# A nanobody on the helix and strands of a UPF0125 protein

The nanobody covered a short helix, the loop after it and the neighbouring strands of DEO98_04195, a UPF0125 protein from Legionellales. No affinity measurements back these results; structures and outcomes alike are predictions.

Target: MHFVCALRNSMVKIEIAYVAQNQAYFYQILELPVNTTVEQALELSDIYCNFPETKTLTVGIFAKAVSRTQLLVTGDRIELYRPLTLNPKDRRKLLSKSSKKA

Starting nanobody: QVQLQESGGGLVQAGGSLRLSCAASGTTFSINPYGWYRQAPGKEREFVAAISSGGVTVYADSVKGRFTISRDNAKNTVYLQMNSLKPEDTAVYYCAVRVRRPGSIYGKDYWGQGTQVTVSS

Numbering is sequential along each chain, not by an antibody scheme. Each round mutated the running best, and only improvements were kept.

## The CDR2 face

Round 1 changed valine 58 to alanine, shortening a side chain that lay against target Pro33, Gln40 and Leu44. The change seemed to hurt predicted binding badly. No reliable complex emerged, probably because alanine was too small to fill that largely nonpolar space.

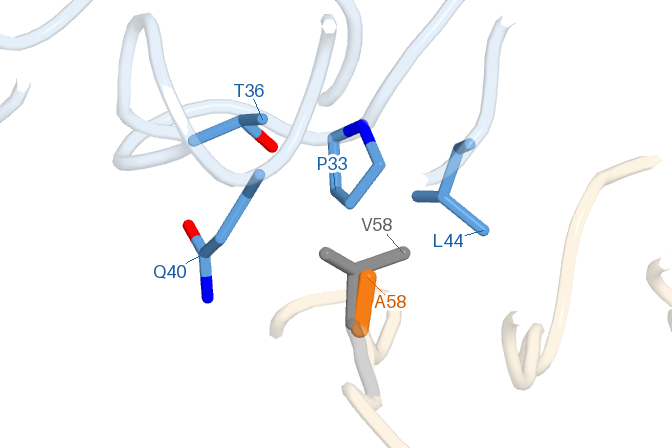
Valine 58 to alanine on the earlier pose, with the old side chain gray, the new one orange, and target Pro33, Thr36, Gln40 and Leu44 blue. These views use one predicted model apiece and draw its polar contacts as dashes; the text counts only contacts that most of the models share.

Round 2 changed glycine 54, which had no lasting target contact, to serine. The variant showed better predicted binding and became the running best. Ser54 hydrogen-bonded to target Glu43, suggesting that a small hydroxyl donor suited this carboxylate on the helix.

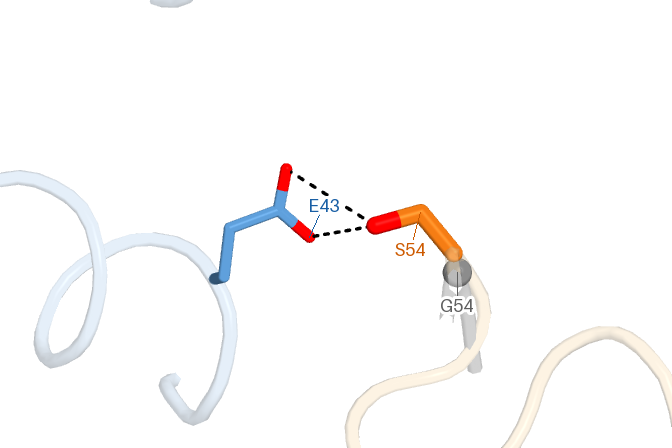
Glycine 54 to serine, beside target Glu43.

## CDR2 and CDR3 along the helix and loop

Round 3 changed serine 104, which only grazed target Asn50, to glycine. This binder was expected to bind about as avidly as the running best. Glycine grazed the same residue, so the hydroxyl apparently added little. Ser54 carried forward, and Ser104 stayed.

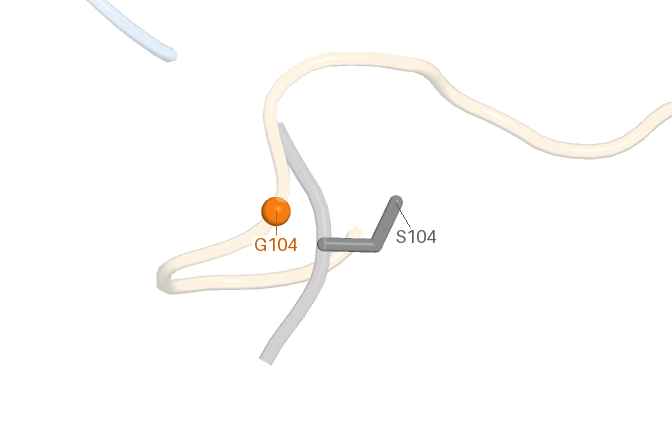
Serine 104 to glycine, with no target residue close enough to draw.

Round 4 combined serine 52 to asparagine, tyrosine 59 to valine and serine 104 to glutamine. Ser52 had hydrogen-bonded to target Glu43, while the others brushed target Pro33 and Asn50, respectively. With these mutations, engagement was predicted to be severely impaired. No convincing pose remained. Disturbing the Ser52 bond was a plausible cause, but was not tested alone.

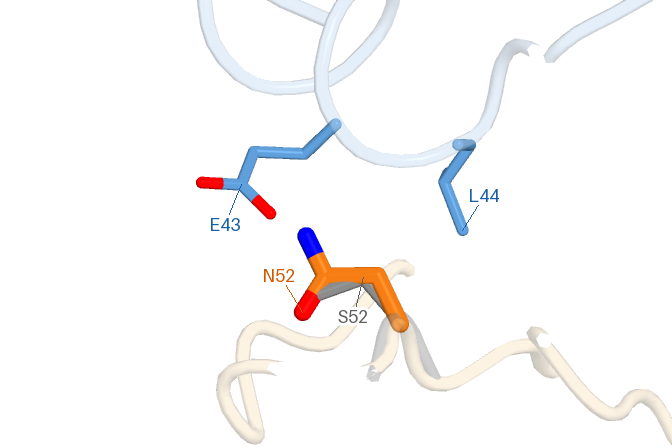
Serine 52 to asparagine on the earlier pose, with target Glu43 and Leu44.

Round 5 changed isoleucine 51 to leucine, serine 52 to phenylalanine and arginine 98 to asparagine. Ile51 had skimmed target Leu44, Ser52 had bonded to target Glu43, and Arg98 had formed a salt bridge with target Asp46. Against the running best, the trio was predicted to leave a far poorer binder. It could not be placed reliably. Lost polar pairings or the bulky ring could each have been responsible.

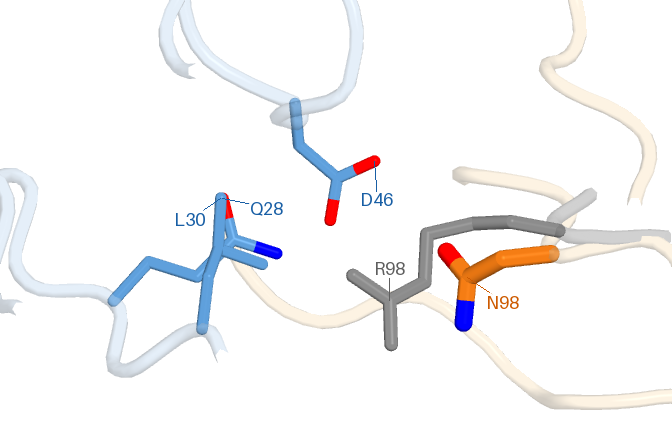
Arginine 98 to asparagine on the earlier pose, with target Gln28, Leu30 and Asp46.

Round 6 changed arginine 100, which rested against target Cys49, to glutamine. Computed affinity fell sharply. No dependable pose was found; in this background, arginine's reach or its charge near target Asp46 may have mattered.

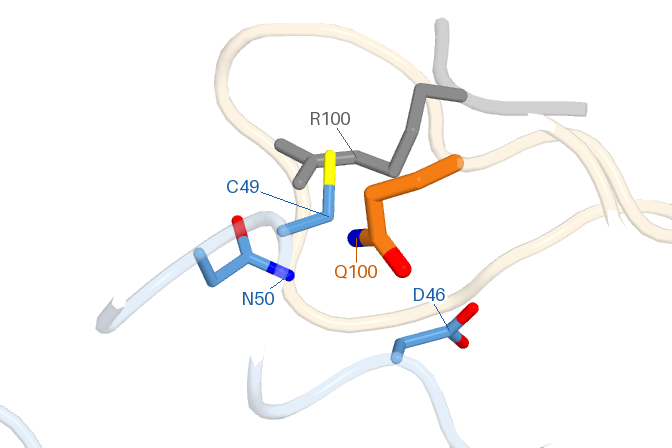
Arginine 100 to glutamine on the earlier pose, with target Asp46, Cys49 and Asn50.

## Around the CDR3 tip

Round 7 changed isoleucine 105 to tyrosine. The isoleucine had touched target Asn50 and hydrogen-bonded to it through the binder's backbone. The change seemed to help predicted binding and was kept. Tyr105 retained those contacts and also reached target Ala24, Phe26 and Phe51, while binder Arg98 gained a hydrogen bond to the backbone of target Leu44. The broad ring probably covered this hydrophobic patch more fully.

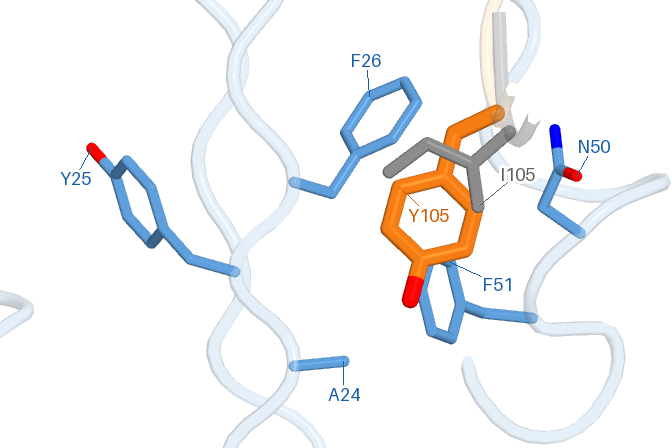
Isoleucine 105 to tyrosine, among target Ala24, Tyr25, Phe26, Asn50 and Phe51.

Round 8 repeated arginine 100 to glutamine, now with Tyr105 present and the arginine still against target Cys49. The variant showed much poorer predicted binding. Its placement was uncertain, so the new ring evidently did not compensate.

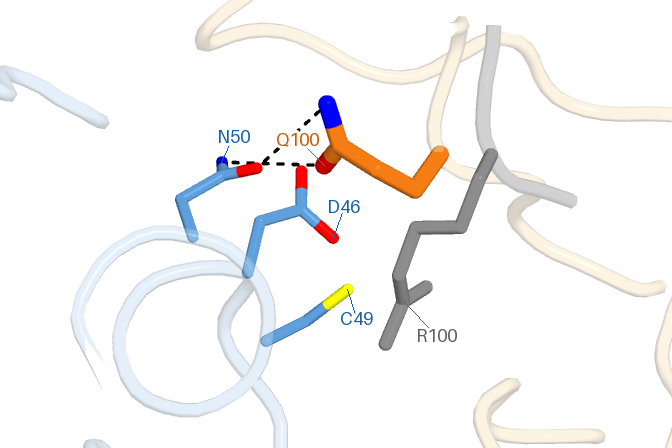
Arginine 100 to glutamine, near target Asp46, Cys49 and Asn50.

Round 9 combined valine 56 to isoleucine, tyrosine 106 to phenylalanine and glycine 107 to isoleucine. Val56 had touched target Gln40 and Glu43. Tyr106 had lain against target Phe26 and Tyr27, hydrogen-bonding to the latter's backbone, and Gly107's backbone had bonded to target Asp46. This binder was expected to bind far less avidly than the running best. No credible complex formed, perhaps because of the missing hydroxyl or crowding from either isoleucine.

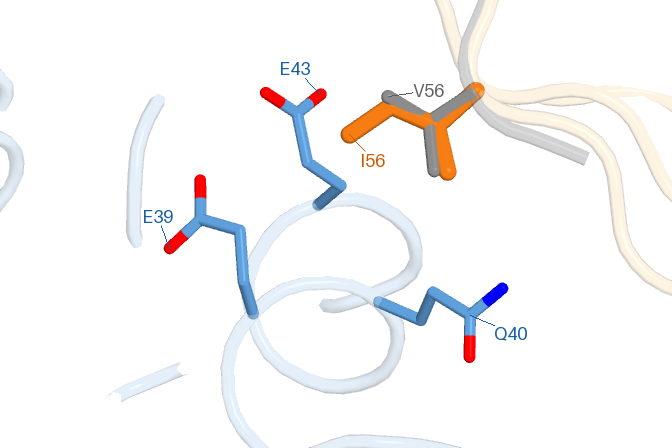
Valine 56 to isoleucine on the earlier pose, with target Glu39, Gln40 and Glu43.

Round 10 changed only glycine 107, with its backbone bond to target Asp46, to asparagine. On taking this mutation, the binder was predicted to engage far more weakly. Asn107 still touched and hydrogen-bonded to that aspartate, but the pose shifted. Binder Ala50 and Arg98 lost target Leu44, and binder Tyr105 lost target Ala24. Making room for a side chain here apparently cost contacts elsewhere.

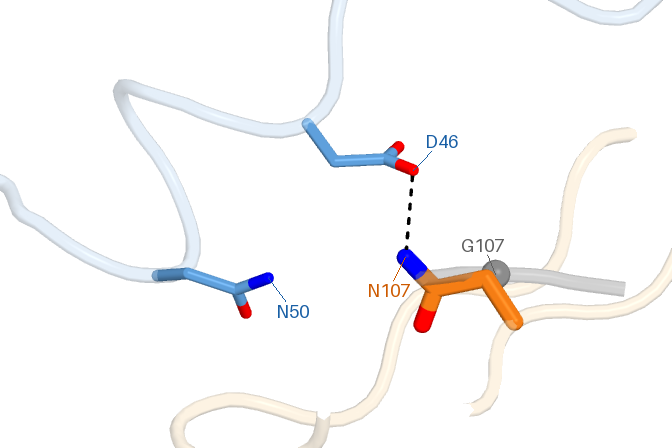
Glycine 107 to asparagine, beside target Asp46 and Asn50.

Round 11 changed tyrosine 105, seated against target Ala24, Phe26, Asn50 and Phe51, to tryptophan. Against the running best, this was predicted to leave binding about unchanged. Trp105 added target Tyr25, and binder Tyr106 reached target Gln28, but tyrosine perhaps already covered the useful surface. Tyr105 stayed.

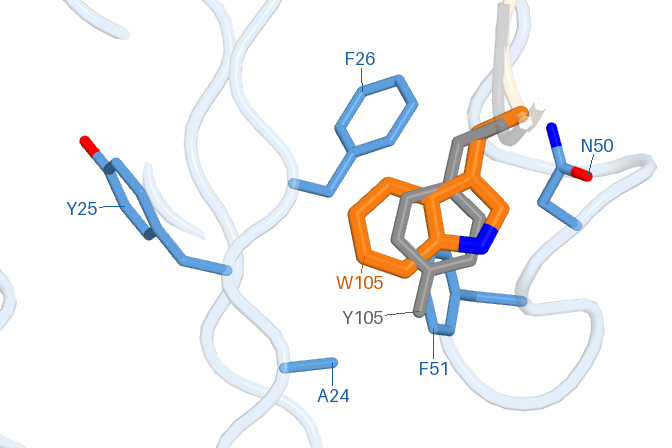
Tyrosine 105 to tryptophan, among target Ala24, Tyr25, Phe26, Asn50 and Phe51.

Round 12 changed tyrosine 105, on that same patch, to asparagine. Modelled affinity fell. Asn105 made only glancing contacts, binder Tyr106 lost target Phe26, and binder Arg98 lost its bond to target Leu44. A small polar amide was probably a poor substitute for a ring among phenylalanines.

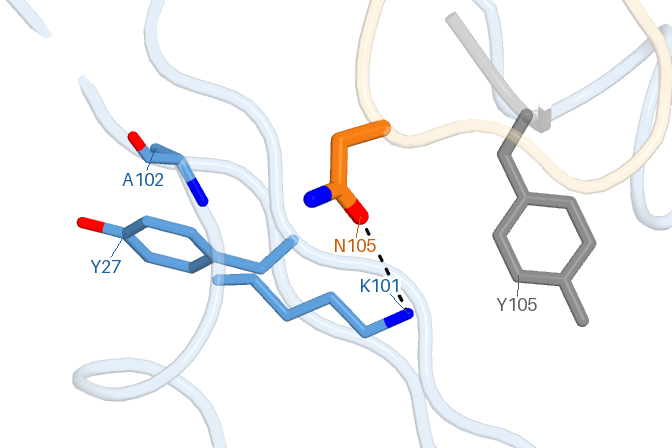
Tyrosine 105 to asparagine, with the old binder laid onto the new pose, near target Tyr27, Lys101 and Ala102.

Round 13 changed arginine 100 to leucine, arginine 101 to leucine and tyrosine 105 to proline. Arg100 had touched target Cys49, Arg101 had no regular partner, and Tyr105 had covered the aromatic patch. Together the changes seemed to hurt predicted binding severely. No trustworthy pose emerged. Proline lacks both an aromatic ring and a backbone NH, which may have contributed, though the leucines could not be cleared.

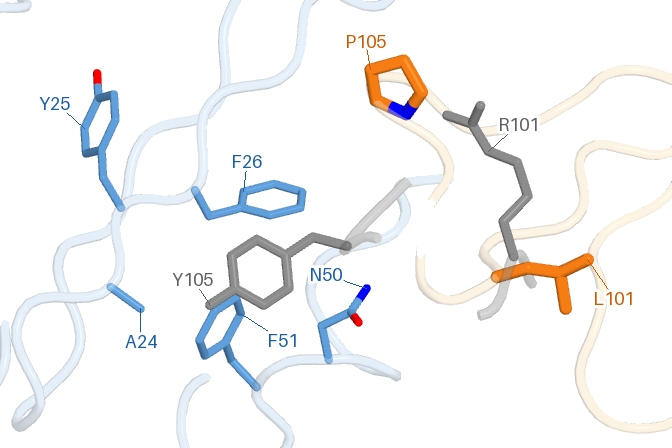
Tyrosine 105 to proline and arginine 101 to leucine on the earlier pose, with target Ala24, Tyr25, Phe26, Asn50 and Phe51.

## The CDRs across the helix and aromatic patch

Round 14 changed serine 54, hydrogen-bonded to target Glu43, to leucine. The variant showed far poorer predicted binding. It had no reliable pose. Since glycine had been tolerated here, greasy bulk beside a carboxylate probably did harm beyond the lost bond.

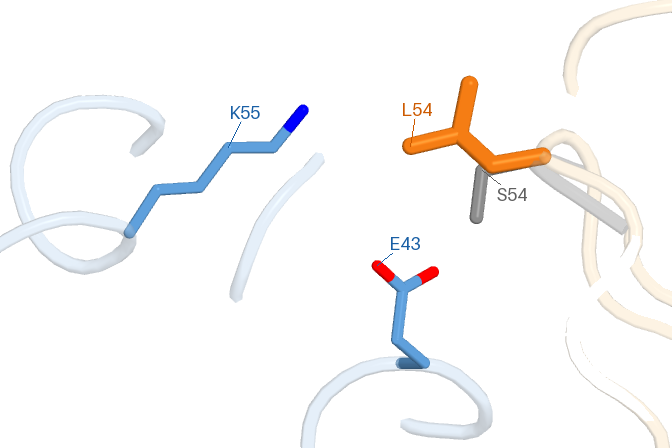
Serine 54 to leucine on the earlier pose, with target Glu43 and Lys55.

Round 15 combined threonine 28 to isoleucine, proline 33 to valine and arginine 100 to glutamine. The first two, in the binder's CDR1, had no persistent target contact, while Arg100 touched target Cys49. This binder was expected to bind more avidly than the running best, and all three mutations were kept.

Ile28 found no steady partner, Val33 met target Leu44, and Gln100 kept the contact with target Cys49. Binder Asn32 gained hydrogen bonds to target Asp46 and the backbone of target Ser45. This CDR1 foothold may have made the arginine dispensable, although no single mutation could be credited.

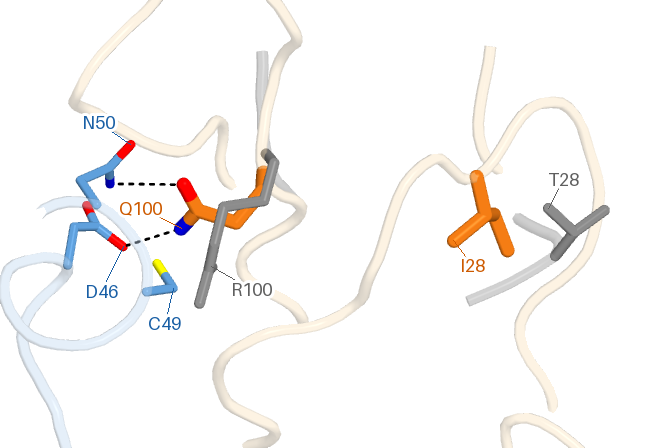
Arginine 100 to glutamine and threonine 28 to isoleucine, with target Asp46, Cys49 and Asn50.

Round 16 changed arginine 98, bonded to the backbone of target Leu44, to lysine. With lysine, engagement was predicted to be roughly preserved. Lys98 formed a salt bridge with target Asp46, while binder Tyr105 lost target Phe26, possibly an even trade. Arg98 stayed.

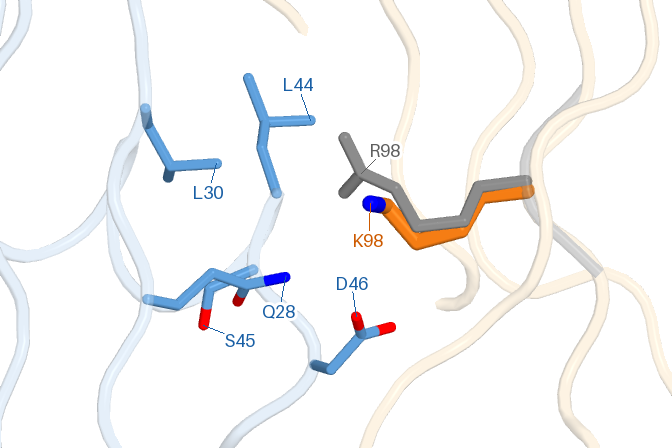
Arginine 98 to lysine, near target Gln28, Leu30, Leu44, Ser45 and Asp46.

Round 17 again changed tyrosine 105, still on the aromatic patch, to tryptophan. Against the running best, this was predicted to leave an essentially unchanged binder. The larger ring once more reached target Tyr25, suggesting that the extra coverage was worth little. Tyrosine was retained.

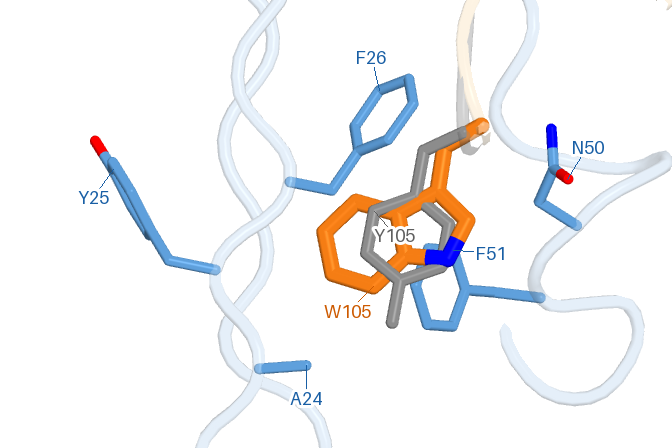
Tyrosine 105 to tryptophan, with target Ala24, Tyr25, Phe26, Asn50 and Phe51.

Round 18 changed alanine 50, a CDR2 residue touching target Leu44, to glycine. Computed affinity fell steeply. No well-defined complex remained, perhaps because removing the methyl opened a gap or loosened the binder's backbone.

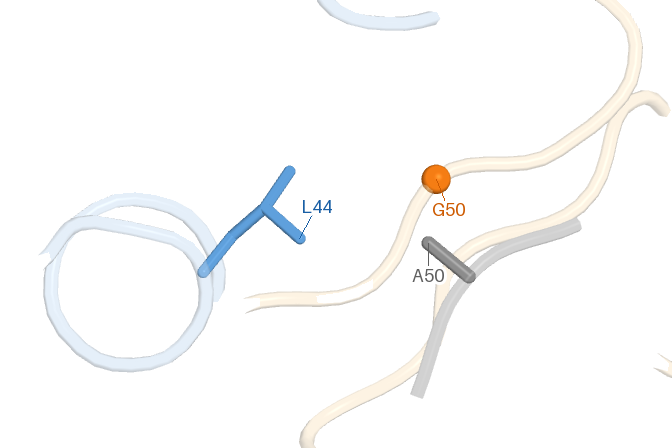
Alanine 50 to glycine on the earlier pose, beside target Leu44.

## The whole interface

The best design came from round 15 and was predicted to bind far better than the start. It carried threonine 28 to isoleucine, proline 33 to valine, glycine 54 to serine, arginine 100 to glutamine and isoleucine 105 to tyrosine.

Final nanobody: QVQLQESGGGLVQAGGSLRLSCAASGTIFSINVYGWYRQAPGKEREFVAAISSSGVTVYADSVKGRFTISRDNAKNTVYLQMNSLKPEDTAVYYCAVRVQRPGSYYGKDYWGQGTQVTVSS

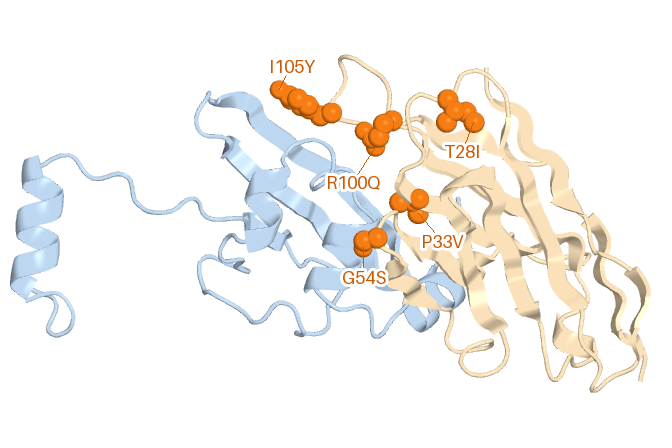
The final complex, with the target pale blue, the binder pale orange and side chains that differ from the start as orange spheres.

On the helix, the predictions favored nonpolar cover for target Leu44 from binder Val33, Ala50 and Val58, and small hydroxyls at binder positions 52 and 54 facing target Glu43. Framework Phe47 lay against target Met11 and Pro33, though it was never varied.

In CDR3, they favored tyrosine or tryptophan at 105 over target Phe26 and Phe51, alongside binder Tyr106, and glycine at 107 next to target Asp46. Either arginine or lysine served at binder position 98. Glutamine at 100 was favored only together with the CDR1 mutations.

The predictions argued against trimming the binder at 50 or 58, putting hydrophobic bulk at 54, adding a side chain at 107, or trading the ring at 105 for a small polar group.